The target was a BsuPI (intracellular proteinase inhibitor) domain-containing protein from Halobacteria, possibly a single domain of it.

Target sequence: MSLEGALEASVSSAPTGPEPDTPDSRAVEFAFTVRNEGSETVELSFSDAASAEFVVYEDGEEVWRFTEGRMFAQLLSRERLEPGDARTYRERWEDPRPGEYAVIATLRAAESDCQARATVSVPE

Starting nanobody (VHH) sequence: QVQLQESGGGLVQPGGSLRLSCAASGSISSILFMGWYRQPPGKQREWVATIFRNGNTLYADSVKGRFAISRDNAKNTVYLQMNDLKPEDTAVYYCNALSFSEDSWGQGTQVTVSS

The two are predicted to dock like this:
Amino acid sequence: MSLEGALEASVSSAPTGPEPDTPDSRAVEFAFTVRNEGSETVELSFSDAASAEFVVYEDGEEVWRFTEGRMFAQLLSRERLEPGDARTYRERWEDPRPGEYAVIATLRAAESDCQARATVSVPE
Amino acid sequence: QVQLQESGGGLVQPGGSLRLSCAASGSISSILFMGWYRQPPGKQREWVATIFRNGNTLYADSVKGRFAISRDNAKNTVYLQMNDLKPEDTAVYYCNALSFSEDSWGQGTQVTVSS
Repeated sequence: MSLEGALEASVSSAPTGPEPDTPDSRAVEFAFTVRNEGSETVELSFSDAASAEFVVYEDGEEVWRFTEGRMFAQLLSRERLEPGDARTYRERWEDPRPGEYAVIATLRAAESDCQARATVSVPE
Repeated sequence: QVQLQESGGGLVQPGGSLRLSCAASGSISSILFMGWYRQPPGKQREWVATIFRNGNTLYADSVKGRFAISRDNAKNTVYLQMNDLKPEDTAVYYCNALSFSEDSWGQGTQVTVSS
């Protein structure tokens, strides 16, 4: 096994406007880290700017997908991970409904679909 | 703590079938989903299939239509029915369970598809 994935999913809050008593907006922040745990250099090729996919499920039903309804530049790129190197891919799910969720992150490289999973609770 | 034990691997000819089992024990009530991964020889581990608590299933494109994941709640056991097996399905198959407290893995079971 050469690539190992880890996913963190956490709820954050931010003000919706500059006024001090405006309600906060909430998001789930994702940090998907891919680390080369092997002894050989791994090369990763990407065909567009969406290097990772993030999908959120509520009890088996897909409720959000990072790439849905979005357009990505069709830029070819490569990343090289020497043994021990890691890369972190970050995205946000805005205005989540309260609930209990499972999240699956998947690397969108030609050489690997390295995957990680996490859970997150969005409070009322 | 969740413990996972796979069984059912073996040698099979191309076009054949196998059924893998994954028995779960311990703190199983907190499991959100279970699934199967596989590690082909000389390659990295890849996702195969997932089953959620509500019974919904997901499959990797490479196995869709040939593999079926299912669950027997009375036995706390998840199955992977593998049909129309191909040499590229040769791998060590791992059971996985995710809960809020832990991400648990079995020891793996070898599947070899060869004539």

The target site comprised strand residues, including Tyr57, Glu61, Ala102, Ile104, Gln115, Arg117, Ala118 and Thr119, together with the loop at Asp59 and Gly60 and the N-terminus. All structures were modelled, and every statement about binding came from a computed assessment of the interface, not from measurement. Numbering ran sequentially along each chain, without an antibody scheme. Mutations were always in the nanobody, and each variant was compared with its parent, the best design up to that point.

The first mutation, N96G, removed a CDR3 side chain that hydrogen-bonded to target Arg117. It was predicted to impair binding. No reliable pose emerged, plausibly because glycine could not replace the amide's bond to the arginine.

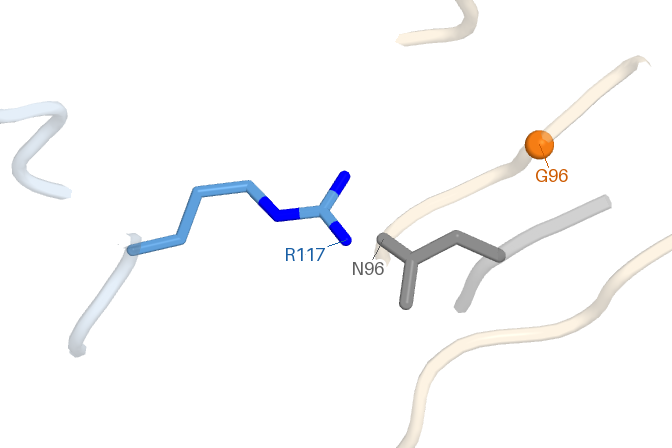
N96G beside target Arg117, with the old side chain gray, the new one orange and target residues blue. Each close-up shows one of several predicted models, with close polar atoms joined by dashes; the discussion ignores those that don't recur across predictions.

In CDR1, L32R/F33Y replaced Leu32, which rested on target Thr119, and Phe33, which lay against target Ala102 and Arg117. The predicted effect was negative, and the placement was uncertain. Added charge or polarity near Arg117 may have been unfavorable, but the mutations were not separated.

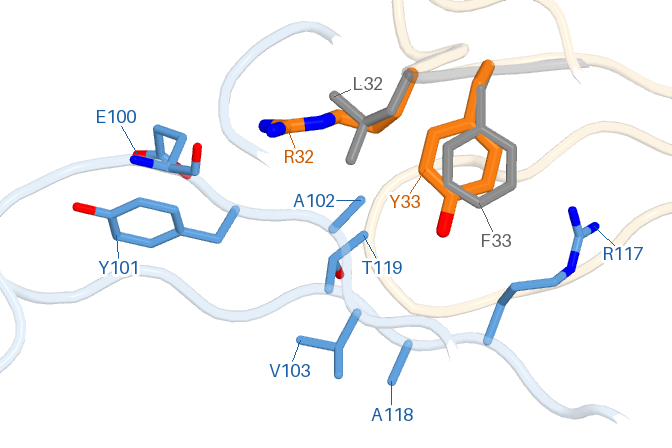
L32R/F33Y overlaid on the parent's pose, near target Ala102, Arg117 and Thr119.

F33M/L98N changed Phe33 together with CDR3 Leu98, which covered target Arg117, Ala118 and Thr119. This variant was predicted to bind more weakly and could not be docked with confidence. Losing leucine's nonpolar surface was one possible cause, though the methionine could also have contributed.

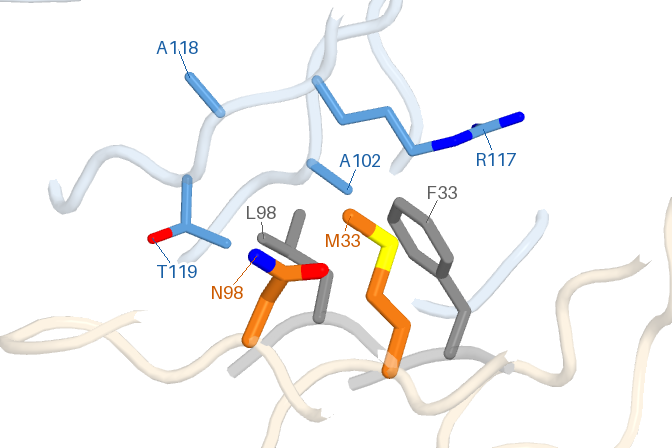
F33M/L98N with target Ala102, Arg117, Ala118 and Thr119.

M34V altered a CDR1 residue with no persistent target contact. Predicted binding was essentially unchanged, and the parent was kept. The variant's pose was uncertain, so little could be inferred.

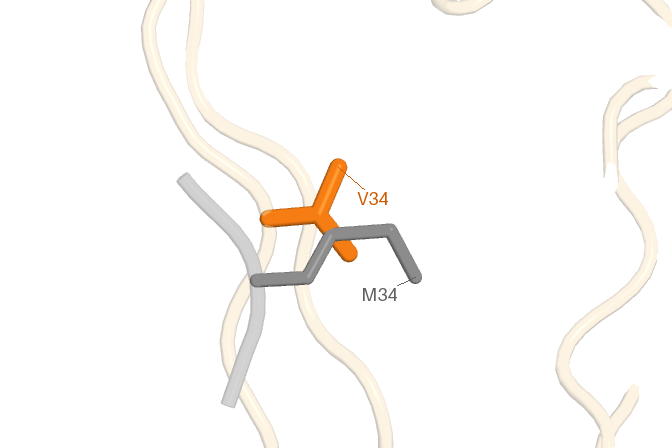
M34V, with no target residue close enough to draw.

N54S/S99V replaced CDR2 Asn54, which lay against target Asp59 and hydrogen-bonded to its backbone, and CDR3 Ser99, which grazed target Thr119. The pair was expected to hurt, and yielded no dependable model. Serine may have been too short to reach the backbone, or valine unsuited to CDR3.

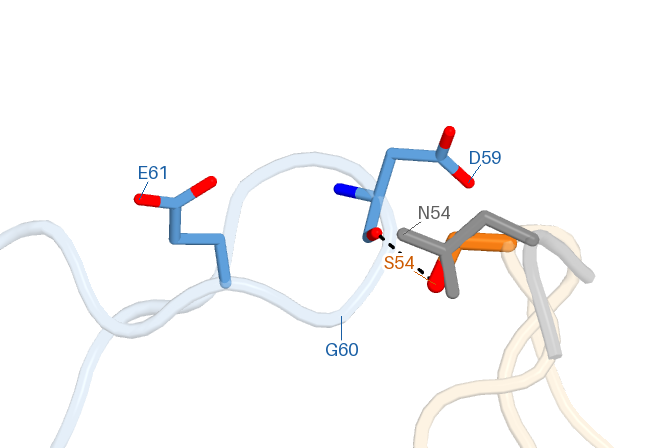
The N54S mutation beside target Asp59, Gly60 and Glu61.

F33L exchanged the aromatic ring lying against target Ala102 and Arg117 for a smaller aliphatic group. It was predicted to improve binding greatly and became the parent. Leu33 touched both residues only lightly, while Asn54 gained contact with target Gly60 and a hydrogen bond to target Glu61. Nanobody Gln44 lost its bond to target Ser112, and Leu58 loosened from target Tyr57. Removing bulk perhaps let CDR2 settle more favorably.

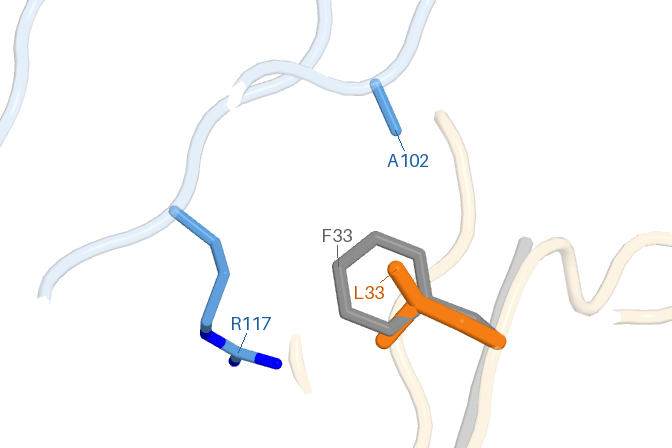
F33L with target Ala102 and Arg117.

N54L removed the amide that now engaged target Asp59, Gly60 and Glu61. The predicted effect was strongly negative, with no trustworthy pose. Leucine, although similar in size, could not form side-chain hydrogen bonds, probably a liability against this acidic loop.

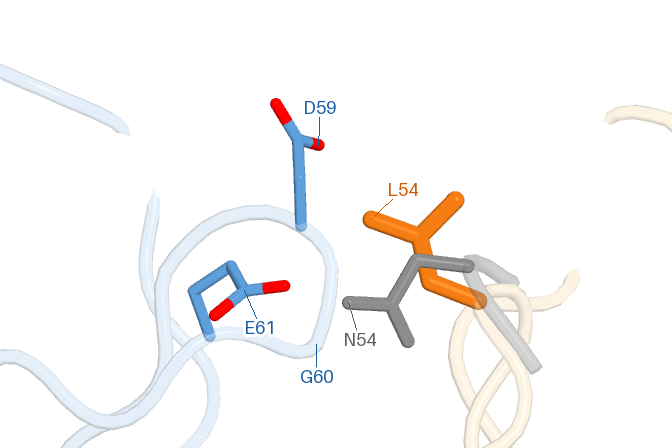
N54L beside target Asp59, Gly60 and Glu61.

F100R/D103W changed CDR3 Phe100, which contacted target Glu100, Thr119 and Val120, and Asp103, which formed a salt bridge with target Arg117. Together they were predicted to destabilize the complex severely, and the binding mode was unresolved. Tryptophan could not preserve the charge pair, but this variant alone did not apportion the loss.

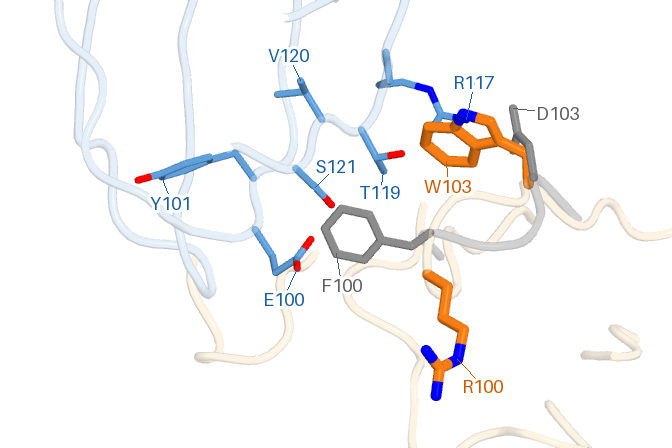
F100R/D103W overlaid on the parent's pose, near target Glu100, Arg117, Thr119 and Val120.

N54K placed a positive charge where asparagine had bonded to the target's Asp59 backbone and Glu61. It was predicted to impair binding. Lys54 merely leaned on Asp59, suggesting that complementary charge was no substitute for well-positioned hydrogen bonds.

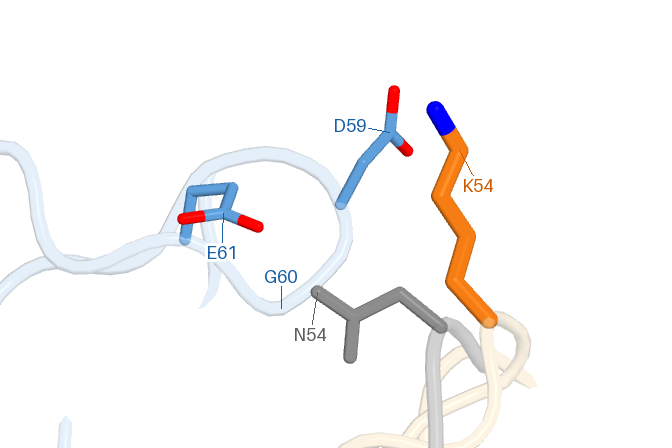
N54K with target Asp59, Gly60 and Glu61.

S99I enlarged the serine that just reached target Thr119. The variant was predicted to bind much more weakly. Ile99 remained marginal to the interface, while nanobody Gln44 lost contact with target Ser2 and Leu3, and Asn54 its packing against target Asp59. An indirect effect on CDR3 shape was possible.

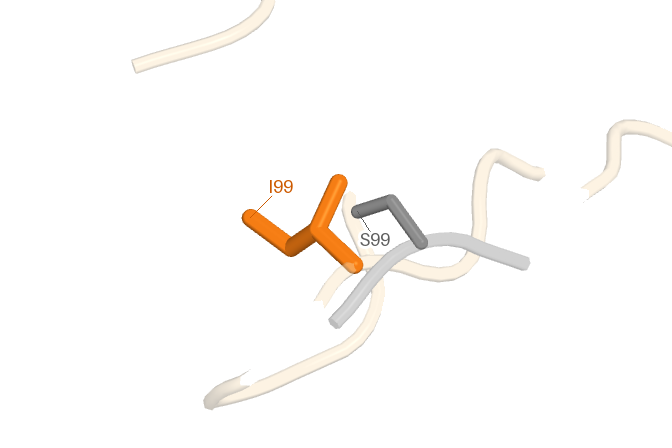
S99I, with no target residue within drawing range.

L58A/S99T combined a change at Ser99 with truncation of CDR2 Leu58, which brushed target Tyr57 and Ile104. This was expected to hurt considerably, and no pose was well supported. Either lost nonpolar surface or a branched residue at position 99 could have been responsible.

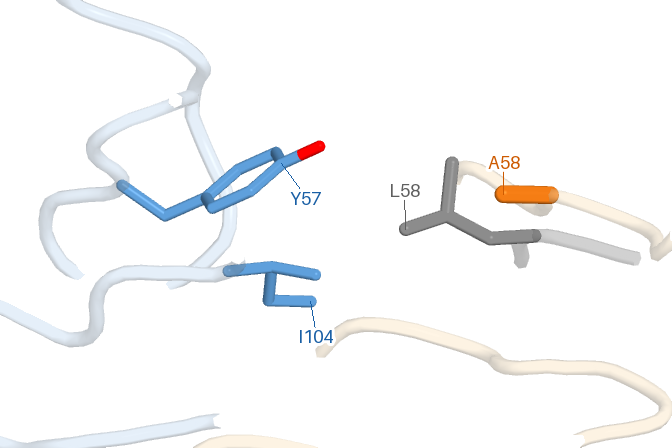
The L58A mutation with target Tyr57 and Ile104.

L32V/S101T shortened Leu32, which rested on target Thr119, and altered CDR3 Ser101, which had no regular partner. The predicted effect was positive, and both mutations were carried forward. Val32 lightly touched target Ala102 and Thr119, Thr101 made no lasting contact, and nanobody Gln44 lost its packing on target Leu3. These contacts did not explain the gain, and neither mutation could be credited alone.

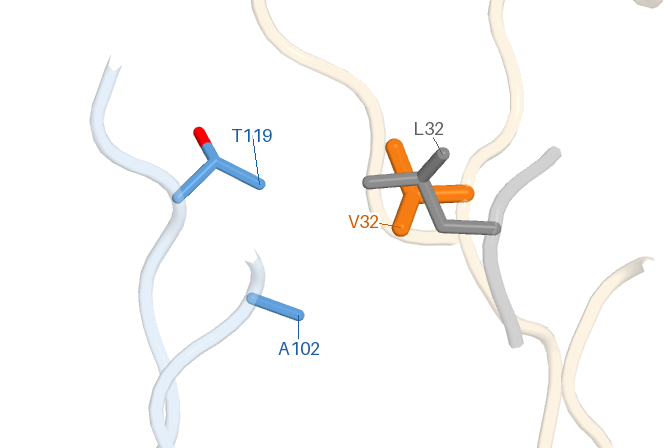
The L32V mutation with target Ala102 and Thr119.

N54Y introduced an aromatic ring in place of the amide bound to the target's Asp59–Glu61 loop. It was predicted to impair binding substantially. Tyr54 contacted only Asp59, and neighboring Asn56 also lost its hydrogen bond to target Glu61. As with the other replacements, asparagine's compact bonding geometry appeared hard to reproduce.

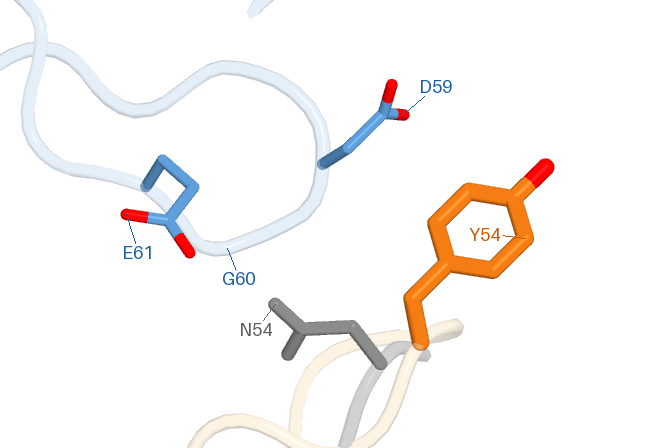
N54Y beside target Asp59, Gly60 and Glu61.

F100R, now made alone, replaced the ring contacting target Glu100, Thr119 and Val120. It was predicted to stabilize the complex and joined the parent. Arg100 hydrogen-bonded through its backbone to target Thr119, with no salt bridge to Glu100. In the framework, Tyr37 bonded to target Gln115, Gln44 regained target Leu3, and Arg45 paired with target Glu4. The benefit may therefore have come from a reseating of the nanobody. The result also implicated D103W in the earlier double variant, although the parents differed.

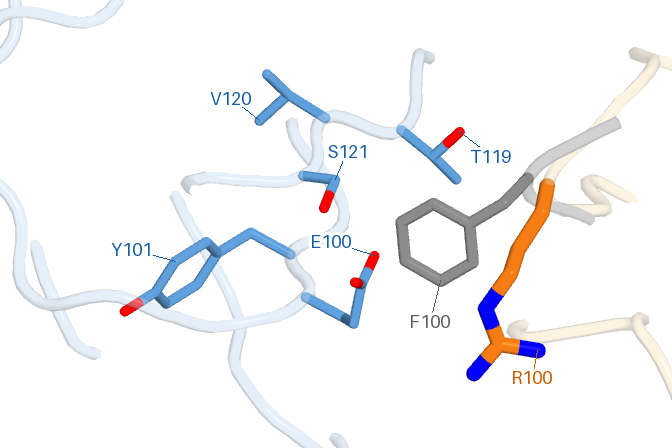
F100R with target Glu100, Thr119, Val120 and their neighbors.

L33G removed the side chain that lightly touched target Ala102, Ile104 and Arg117. A large negative effect was predicted, and the pose became unreliable. Leucine had apparently offered a useful intermediate size, whereas glycine may have left a gap or loosened CDR1.

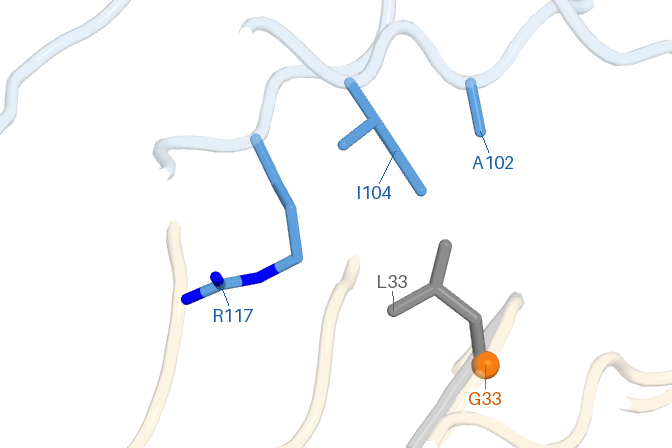
L33G overlaid on the parent's pose, near target Ala102, Ile104 and Arg117.

L98M substituted an unbranched chain for the leucine spanning target Arg117, Ala118 and Thr119. Much weaker binding was predicted. Met98 no longer reached Thr119, and the salt bridge from nanobody Arg45 to target Glu4 disappeared, although Asn56 gained contact with target Gly60. Shape seemed to matter here beyond hydrophobicity.

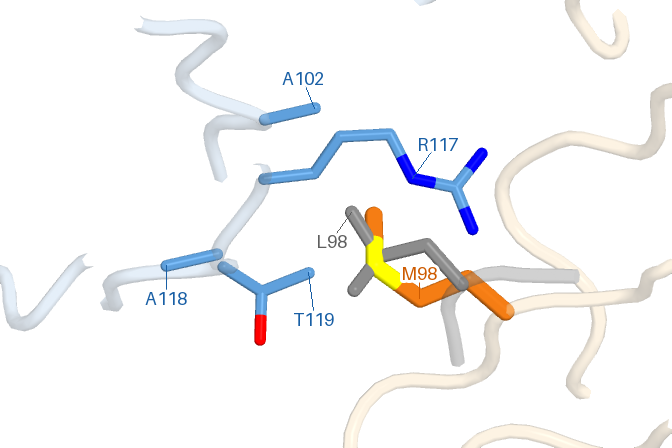
L98M with target Ala102, Arg117, Ala118 and Thr119.

N56R/L98F changed Leu98 along with CDR2 Asn56, which hydrogen-bonded to the target's Gly60 backbone and Glu61. The combination was predicted to destabilize the complex markedly. Arg56 kept the backbone bond and lay against Gly60 but lost Glu61. Phe98 retained leucine's partners, and nanobody Arg100 gained packing on target Thr119. The missing bond or the ring's bulk could each have accounted for the decline.

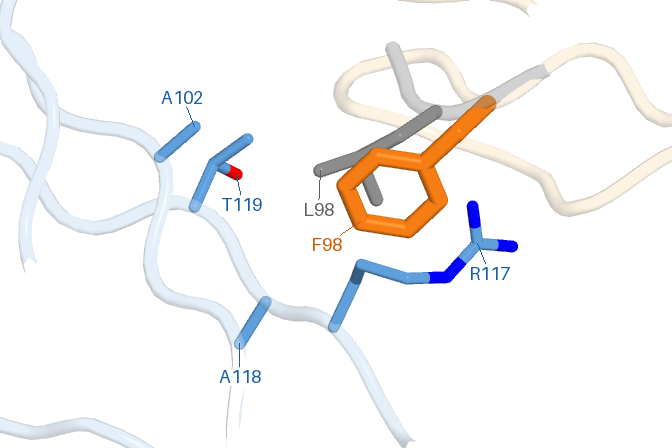
The L98F mutation with target Ala102, Arg117, Ala118 and Thr119.

S99I was tried again in the current parent, where Ser99 still skimmed target Thr119. Once more it was expected to hurt greatly. Ile99 had no stable target contact, leaving the loss unexplained by the interface. Valine, threonine and isoleucine all branch at the β-carbon, which may have strained this loop.

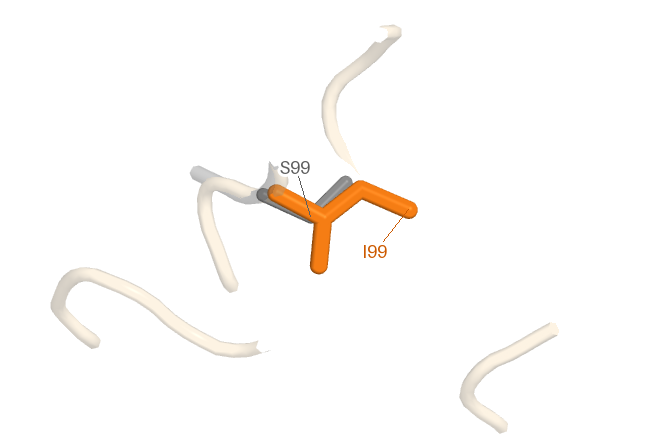
S99I, shown without target residues because none lay near enough.

D103Q neutralized the aspartate paired with target Arg117. The predicted effect was large and negative. Gln103 made only glancing contact with Arg117, and nanobody Asn54 withdrew from target Gly60, while Val32 and Asn56 gained packing on target Thr119 and Gly60, respectively. Together with D103W, this suggested that the negative charge was needed.

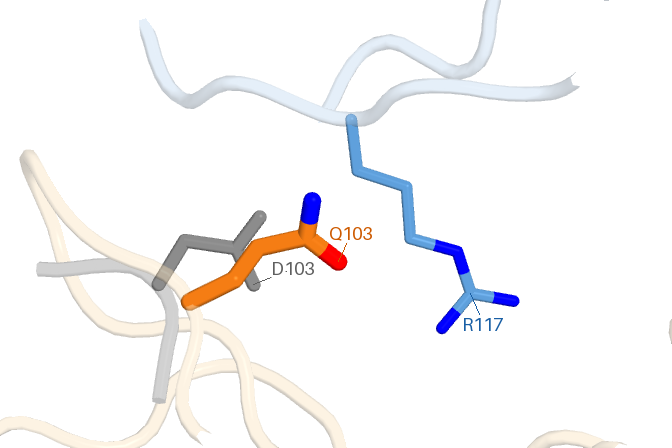
D103Q beside target Arg117.

The best design overall carried L32V/F33L/F100R/S101T. It had a confidently modelled interface and was predicted to bind far more tightly than the starting nanobody.

Final sequence: QVQLQESGGGLVQPGGSLRLSCAASGSISSIVLMGWYRQPPGKQREWVATIFRNGNTLYADSVKGRFAISRDNAKNTVYLQMNDLKPEDTAVYYCNALSRTEDSWGQGTQVTVSS

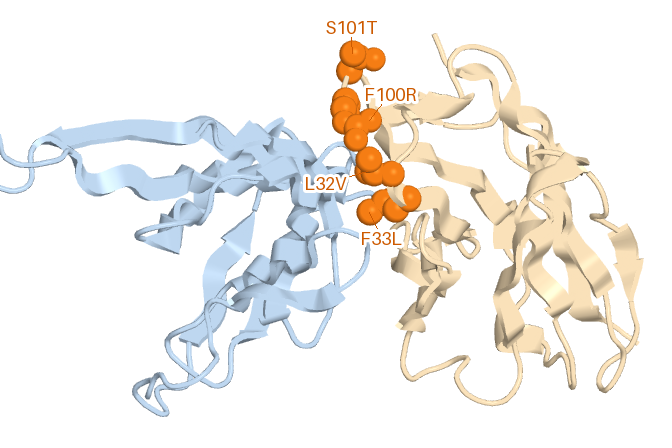
The final complex, with the target pale blue, the nanobody pale orange and side chains that differ from the start as orange spheres.

Overall, the predictions favored a binder built around target Arg117, with aspartate at nanobody position 103 for the salt bridge, asparagine at 96 for a hydrogen bond, and leucine at 98 lying along the target strand through Thr119. Framework Tyr37, Trp47 and Trp105 supported this patch at target Gln115 and Arg117, and Gln44 and Arg45 met the target's N-terminus, although none was mutated. At the target's Asp59–Glu61 loop, the models favored a compact hydrogen-bonding amide at position 54 and, less conclusively, at 56, with Phe52 and Leu58 against target Tyr57. They preferred a medium aliphatic residue at 33, serine at 99 and arginine over phenylalanine at 100, while Val32 and Thr101 were supported only as a pair. They argued against neutralizing Asp103, replacing Asn54 with hydrophobic or long side chains, reshaping Leu98, introducing glycine at 33 or 96, and placing β-branched residues at 99.